User: What chemical problem does this site on the Vibrio S26 family signal peptidase pose for a binder?

Model: The site is built largely from loops and helices, with aliphatic and aromatic side chains lying among charged ones. A binder has to cover the greasy patches while giving partners to any charges and backbone groups it buries. All structures and binding effects described here are computed, not measured.

User: The target sequence is: MINANLYKKKCNKNLGFQKPSLAKRLLSGVIVCGIGYLGMNAFKDRYTIMVDYTGYRCLDARFLLVDKYDKSHVPGDIVAIAGEGVPILPDEHRYIKLVAGVEGDVVSFDGEFVTSSTGFNWKAPLSGEYEAAKKKYNLGTEWALKKNEIFLIGDTPHSLDGRVVGPSNPDYIIGKAYVLF

The starting design, a 94-residue minibinder, is: SPYSEEHELFIIKVSDSYLKKNGKSEKAVKEVRKNLKEGLKEVREARKKIKDEKAFRKEMFKILKKYIKKGLKQGKADFSDDEVEYMADILMLV

Folding the sequences together gives this model.
Amino acid sequence: MINANLYKKKCNKNLGFQKPSLAKRLLSGVIVCGIGYLGMNAFKDRYTIMVDYTGYRCLDARFLLVDKYDKSHVPGDIVAIAGEGVPILPDEHRYIKLVAGVEGDVVSFDGEFVTSSTGFNWKAPLSGEYEAAKKKYNLGTEWALKKNEIFLIGDTPHSLDGRVVGPSNPDYIIGKAYVLF
Amino acid sequence: SPYSEEHELFIIKVSDSYLKKNGKSEKAVKEVRKNLKEGLKEVREARKKIKDEKAFRKEMFKILKKYIKKGLKQGKADFSDDEVEYMADILMLV
């Protein structure tokens, strides 16, 4: 007749499996954290998140995903660019801009619309003070984009971008950007 | 015009970047930065006194030209009056 000692041995056998099960759960947690760590590092290596404050009062913020492995840029793309690539802007800053034209394009701005030889057409009015500065200094209204030139515009009337300062240098593109929310 | 410490700091950074990209010496950049900091204090006082936005912006432009020119002289940089005026106008747009 099987007595309490045999029942205890079966329970102890099941408790013994509990020790390896606990060790397996701890190892699985380390592996999951390790995979998460590697995945986060791979994500951060390729992508970054930027905030673009649109609107005059800076209350209409947008979050953008920047793909640092994709520096392609065609008219209609949004890019992140370092300030070194923009004629006047501070080097230590990063900017989100819309591509209006690339090498070989002709870009025009009439005070309300940015248009290009490739069919790009965007309503991008400047404020009167920016237009006055353009007139005072003869800051051009048409640009034939050369090698290593890109035409970038912001989406506000108060942006120092291609409409005012002319072409930027695409060598300083950080990556192509995508609006998240 | 929203005149804040953060905005003043950005004006200084734009000035530094413009001068560096136009080949001004490190000394000239530092002297202009120093003088622009004083000029922006004077602009802040002018904001308090001048209610009309157009009149205030004329005074701000005058102050910025004065202190940019002073900083370039103290930094022993070559410059023209047209360059000072352009720089002041760019800083007004910021």

How do they fit together?

Model: The binder mainly uses two helices. Helix 1 lies along the target loop from V86 to H93, while helix 4 meets the target's E129, Y130, K136, Y137 and L160. This design is the running best to begin with.

User: What happens with K21M and Y86L together?

Model: The variant ranks worse. The binder's K21 forms a salt bridge with target D91 and hydrogen bonds to the backbone of target V86 and L89, while its Y86 rests against target Y137. Methionine cannot supply those polar bonds, and leucine has no ring, so either change could be costly. The variant has no reliably predicted binding mode, and the blame cannot be divided.

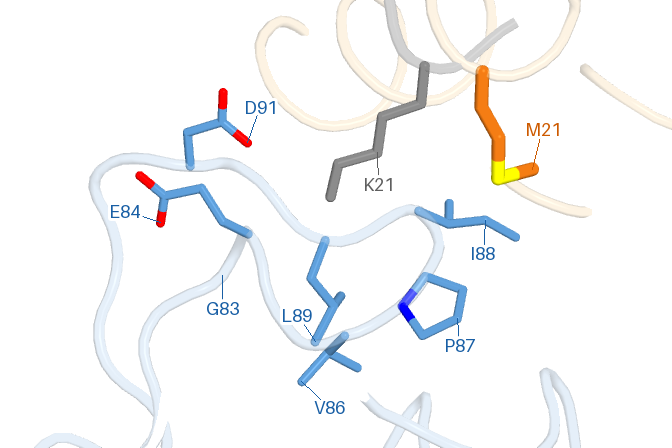
K21M beside target residues including V86, L89 and D91, with the old side chain gray, the new one orange and the target's residues blue. In every panel, a dashed line is a polar contact in that particular model; the description keeps to bonds found in a majority of the models.

User: How about D89Y with I90W?

Model: Predicted affinity falls. The binder's D89 pairs with target K136 and hydrogen bonds to target Y137, whereas its I90 only grazes target I88. Two large aromatics remove the charge and may crowd the interface, but this is inference, since the variant's placement is uncertain.

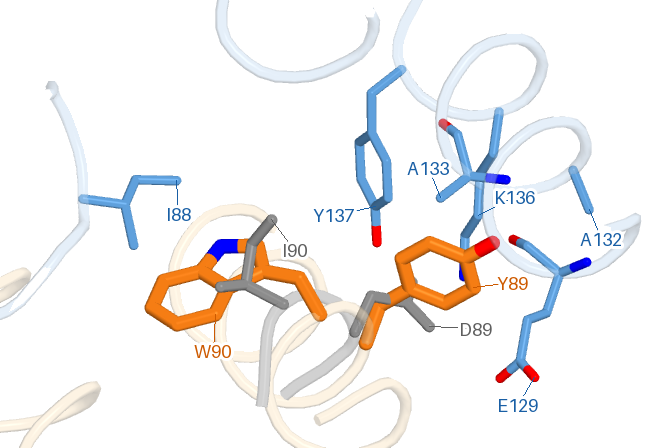
D89Y and I90W laid onto the earlier design's pose, near target I88, K136 and Y137.

User: What does K20R do?

Model: It ranks about the same. Neither lysine nor arginine at this helix 1 position keeps a lasting contact with the target. Elsewhere, the binder's Y18 and K21 gain contacts with target I88 and E84, respectively, and its R57 loses a salt bridge to target E129. The change is not kept.

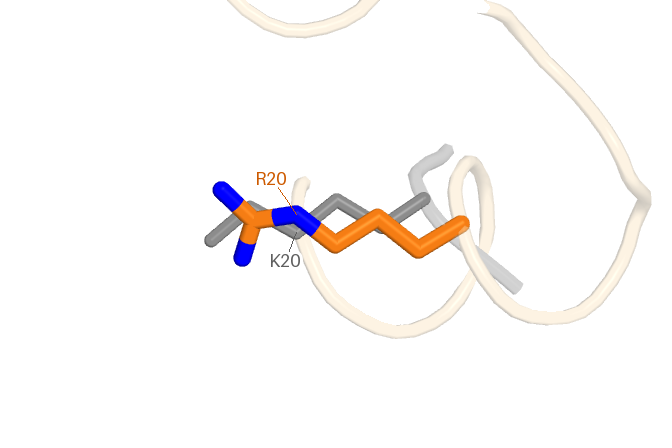
K20R, with no target residue close enough to draw.

User: And E85K combined with Y86N?

Model: This variant is far inferior by the score. The binder's E85 forms a salt bridge with target K136, so lysine there probably replaces attraction with repulsion. Asparagine also removes the binder's ring next to target Y137. No dependable pose emerges, and neither change is isolated.

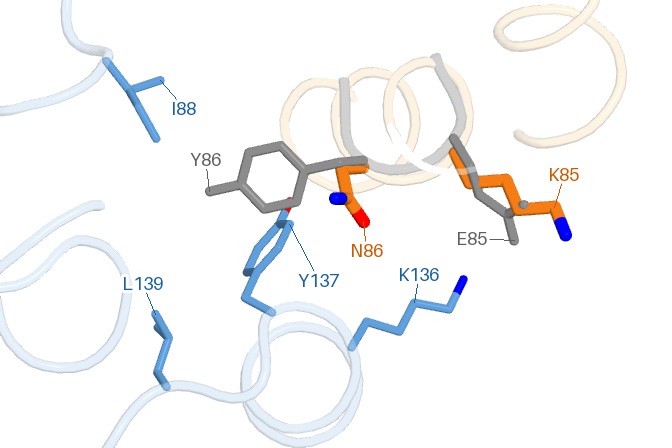
E85K and Y86N with target I88, K136, Y137 and L139.

User: What about E85R with V94I?

Model: Predicted affinity falls sharply. Arginine again puts a positive charge where the binder's glutamate pairs with target K136. The binder's terminal V94 only brushes target L160, so charge reversal seems the likelier cause, though the paired changes and an unresolved binding mode leave that open.

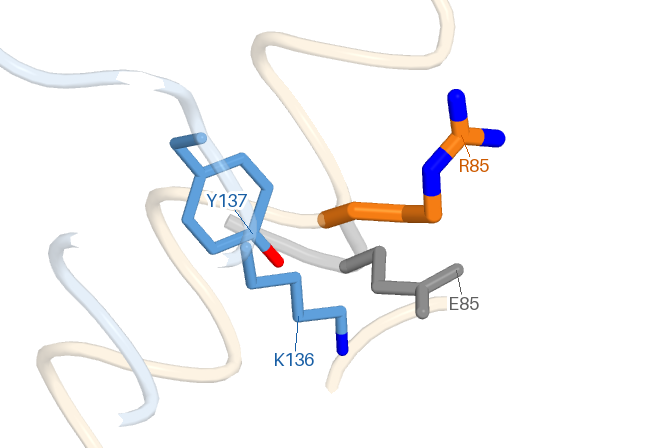
E85R beside target K136 and Y137.

User: How does K30R compare?

Model: It is about level with the running best by the score. This helix 2 position holds no steady contact with the target before or after, and the positive charge is preserved. The starting design stays in place.

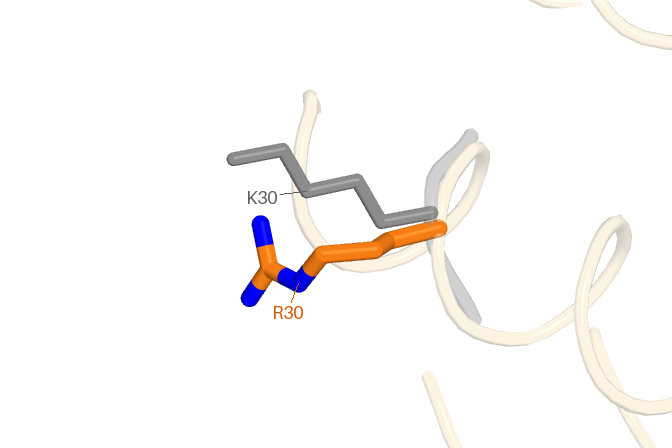
K30R, with no target residue within drawing range.

User: What comes of E85D and I90D?

Model: The pair ranks far worse. Aspartate keeps the charge at binder position 85 but is one carbon shorter, so it may reach target K136 less well. At binder position 90, it puts a charge beside the hydrophobic target I88, where shedding water would be costly. Either could matter, and the prediction cannot place this variant with confidence.

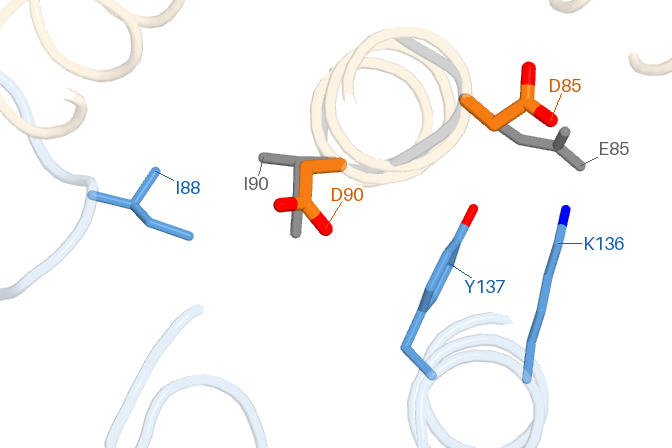
E85D and I90D laid onto the earlier design's pose, near target I88, K136 and Y137.

User: What about L93S alone?

Model: Predicted affinity drops steeply. The binder's L93, in helix 4, nestles against target E129, Y130 and L160, and its backbone hydrogen bonds to Y130. With serine, there is no trustworthy pose. A small polar side chain presumably leaves this space unfilled, and here the loss traces to a single change.

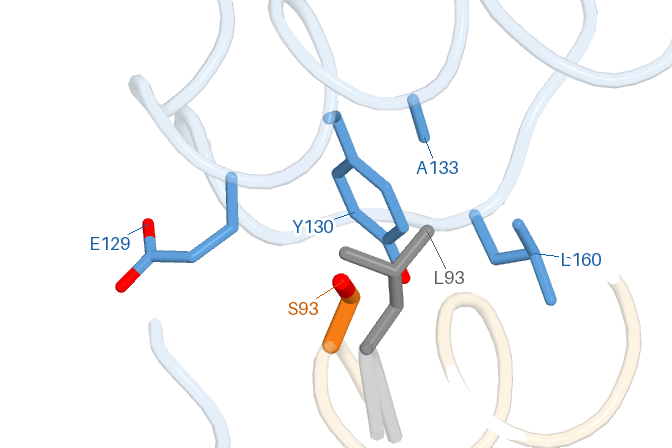
L93S among target E129, Y130, A133 and L160.

User: And K24F?

Model: Predicted affinity is essentially unchanged. The position lies in a binder loop, and neither lysine nor phenylalanine engages the target consistently. The added ring apparently has nothing on the target to cover, and it is not kept.

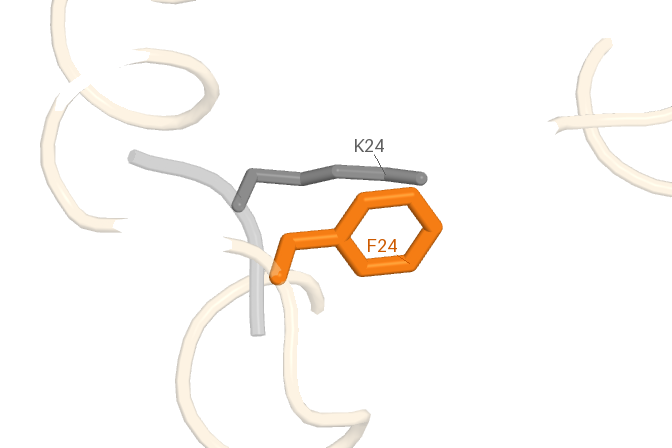
K24F, with no target residue near enough to show.

User: What does I90P do?

Model: It is inferior by the score. The binder's I90 makes only slight contact with target I88, but it sits within helix 4. Proline lacks a backbone NH and tends to kink helices, so it may disturb the neighboring residues that hold the target. The variant's pose is too uncertain to confirm this.

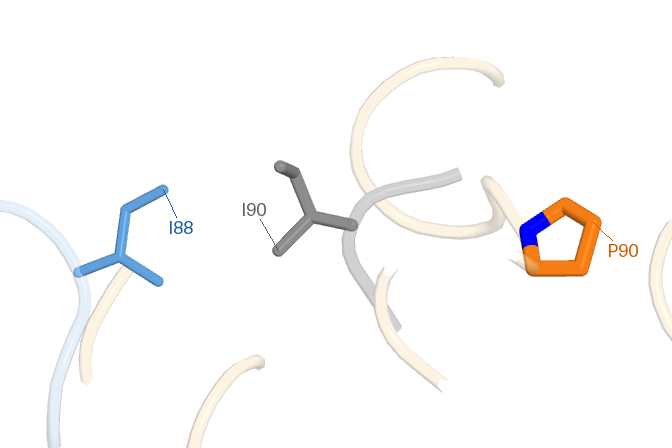
I90P laid onto the earlier design's pose, beside target I88.

User: What about I90M?

Model: This variant ranks better and becomes the running best. Where isoleucine only skims target I88, methionine settles against target V164. Its longer, unbranched side chain suits a helix and plausibly reaches hydrophobic surface that isoleucine misses. That reading is also consistent with the poorer variants carrying bulky tryptophan, charged aspartate or proline here, although the first two include other changes.

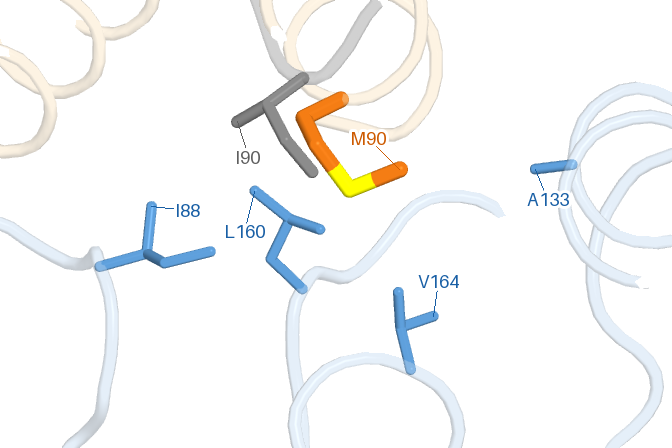
I90M with target I88, A133, L160 and V164.

User: With M90 carried forward, how do K13R and V94G fare?

Model: They rank far worse. At binder position 13, arginine keeps lysine's contacts with target P90 and H93 and adds a hydrogen bond to H93. The binder's V94 rests on target L160 in the running best, but glycine loses that contact and scarcely reaches target Y130. The binder's F10 also leaves target P90 and H93.

There are gains too: binder S1, V14 and D89 make new contacts with target E129, I88 and K136, respectively. The lost packing may outweigh them, but the result cannot be assigned to either change.

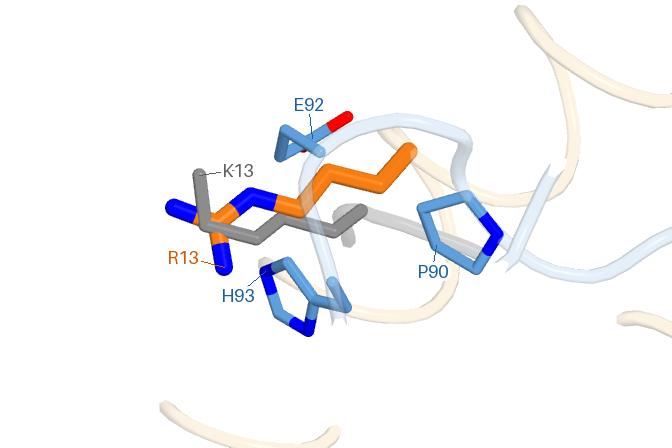
K13R beside target P90, E92 and H93.

User: What happens with Y18K?

Model: Predicted affinity falls. The binder's Y18, in helix 1, lies against target I88. Lysine still touches it, but the binder's S17 loses a hydrogen bond to that residue's backbone. A broad ring probably covers this hydrophobic side chain better than a flexible, charged one does.

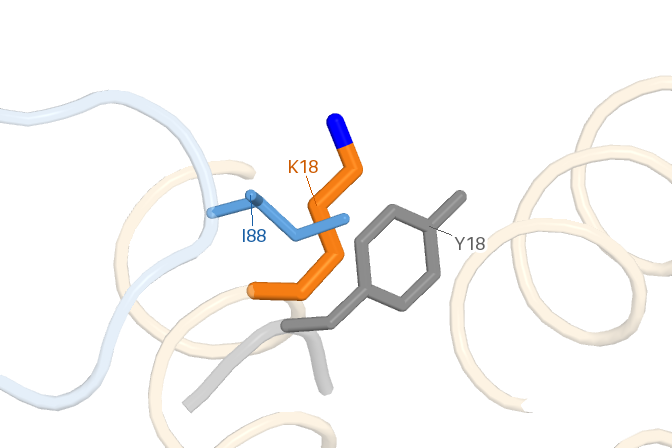
Y18K next to target I88.

User: And P2H together with V14S?

Model: The variant is far superior by the score and becomes the running best. Binder position 2 makes no sustained target contact as proline or histidine, and serine at binder position 14 touches target P90 just as valine does.

The differences appear elsewhere. The binder's S17 gains a hydrogen bond to target D91, its K21 meets target E84, and its V94 meets target L89. Meanwhile, S17 and K21 lose hydrogen bonds to the backbone of target I88 and L89, respectively. The smaller serine may let helix 1 settle differently, but the contacts do not clearly explain so large a gain, and neither change can be credited alone.

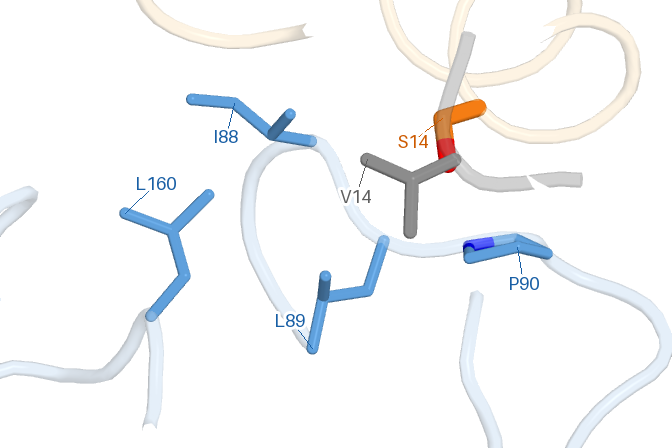
V14S with target I88, L89, P90 and L160.

User: On that design, what does L93Y do?

Model: It ranks far worse, and the running best stands. Tyrosine replaces the leucine that fits against target E129, Y130 and L160, and no convincing pose remains. Since serine also fares badly here, the space seems to need a nonpolar side chain of about leucine's size.

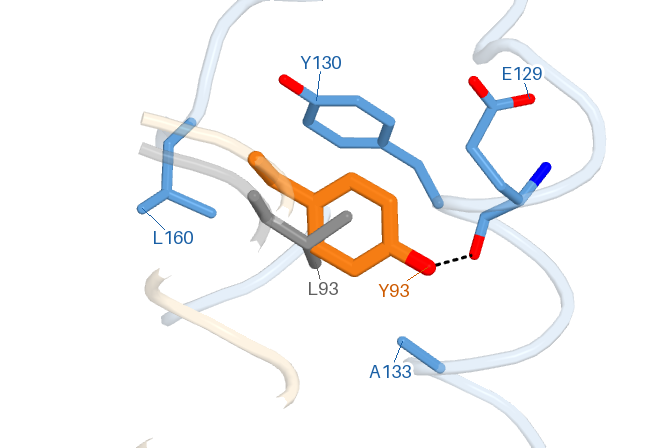
L93Y among target E129, Y130, A133 and L160.

User: Which design is best overall?

Model: The one carrying P2H, V14S and I90M. It ranks far better than the start, and its interface is confidently predicted.

Its sequence is: SHYSEEHELFIIKSSDSYLKKNGKSEKAVKEVRKNLKEGLKEVREARKKIKDEKAFRKEMFKILKKYIKKGLKQGKADFSDDEVEYMADMLMLV

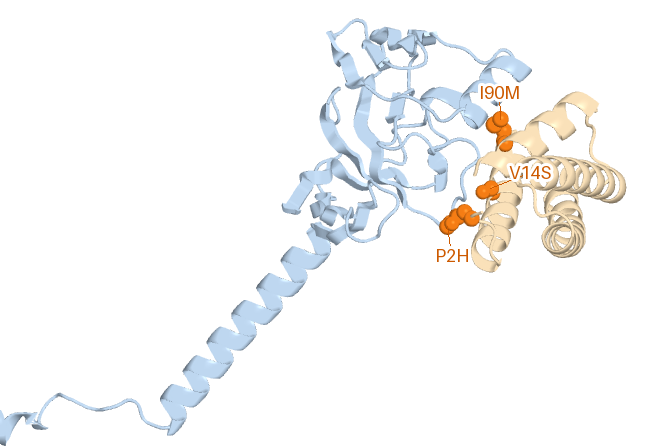
The whole final complex, with the target pale blue, the binder pale orange and the side chains that differ from the start as orange spheres.

User: So what does this target want from a binder?

Model: On binder helix 4, the predictions favor leucine at 93, against target Y130 and L160, and flexible, nonpolar methionine at 90, which lies on target I88 in the final design. They also favor keeping the acidic E85 and D89 facing target K136, and the Y86 ring against target Y137, though that evidence comes from paired changes.

On binder helix 1, they favor aromatic Y18 over target I88. The best design also surrounds target P90 with F10, K13 and a small serine at 14, whose gain is shared with H2. Its S17 and K21 supply polar partners for target D91 and the nearby backbone.

The predictions argue against positive charge opposite target K136, lysine at binder position 18, proline at 90, and a much smaller or bulkier polar residue at 93. The changes at binder positions 20, 24 and 30, which make no steady target contact, bring no predicted benefit.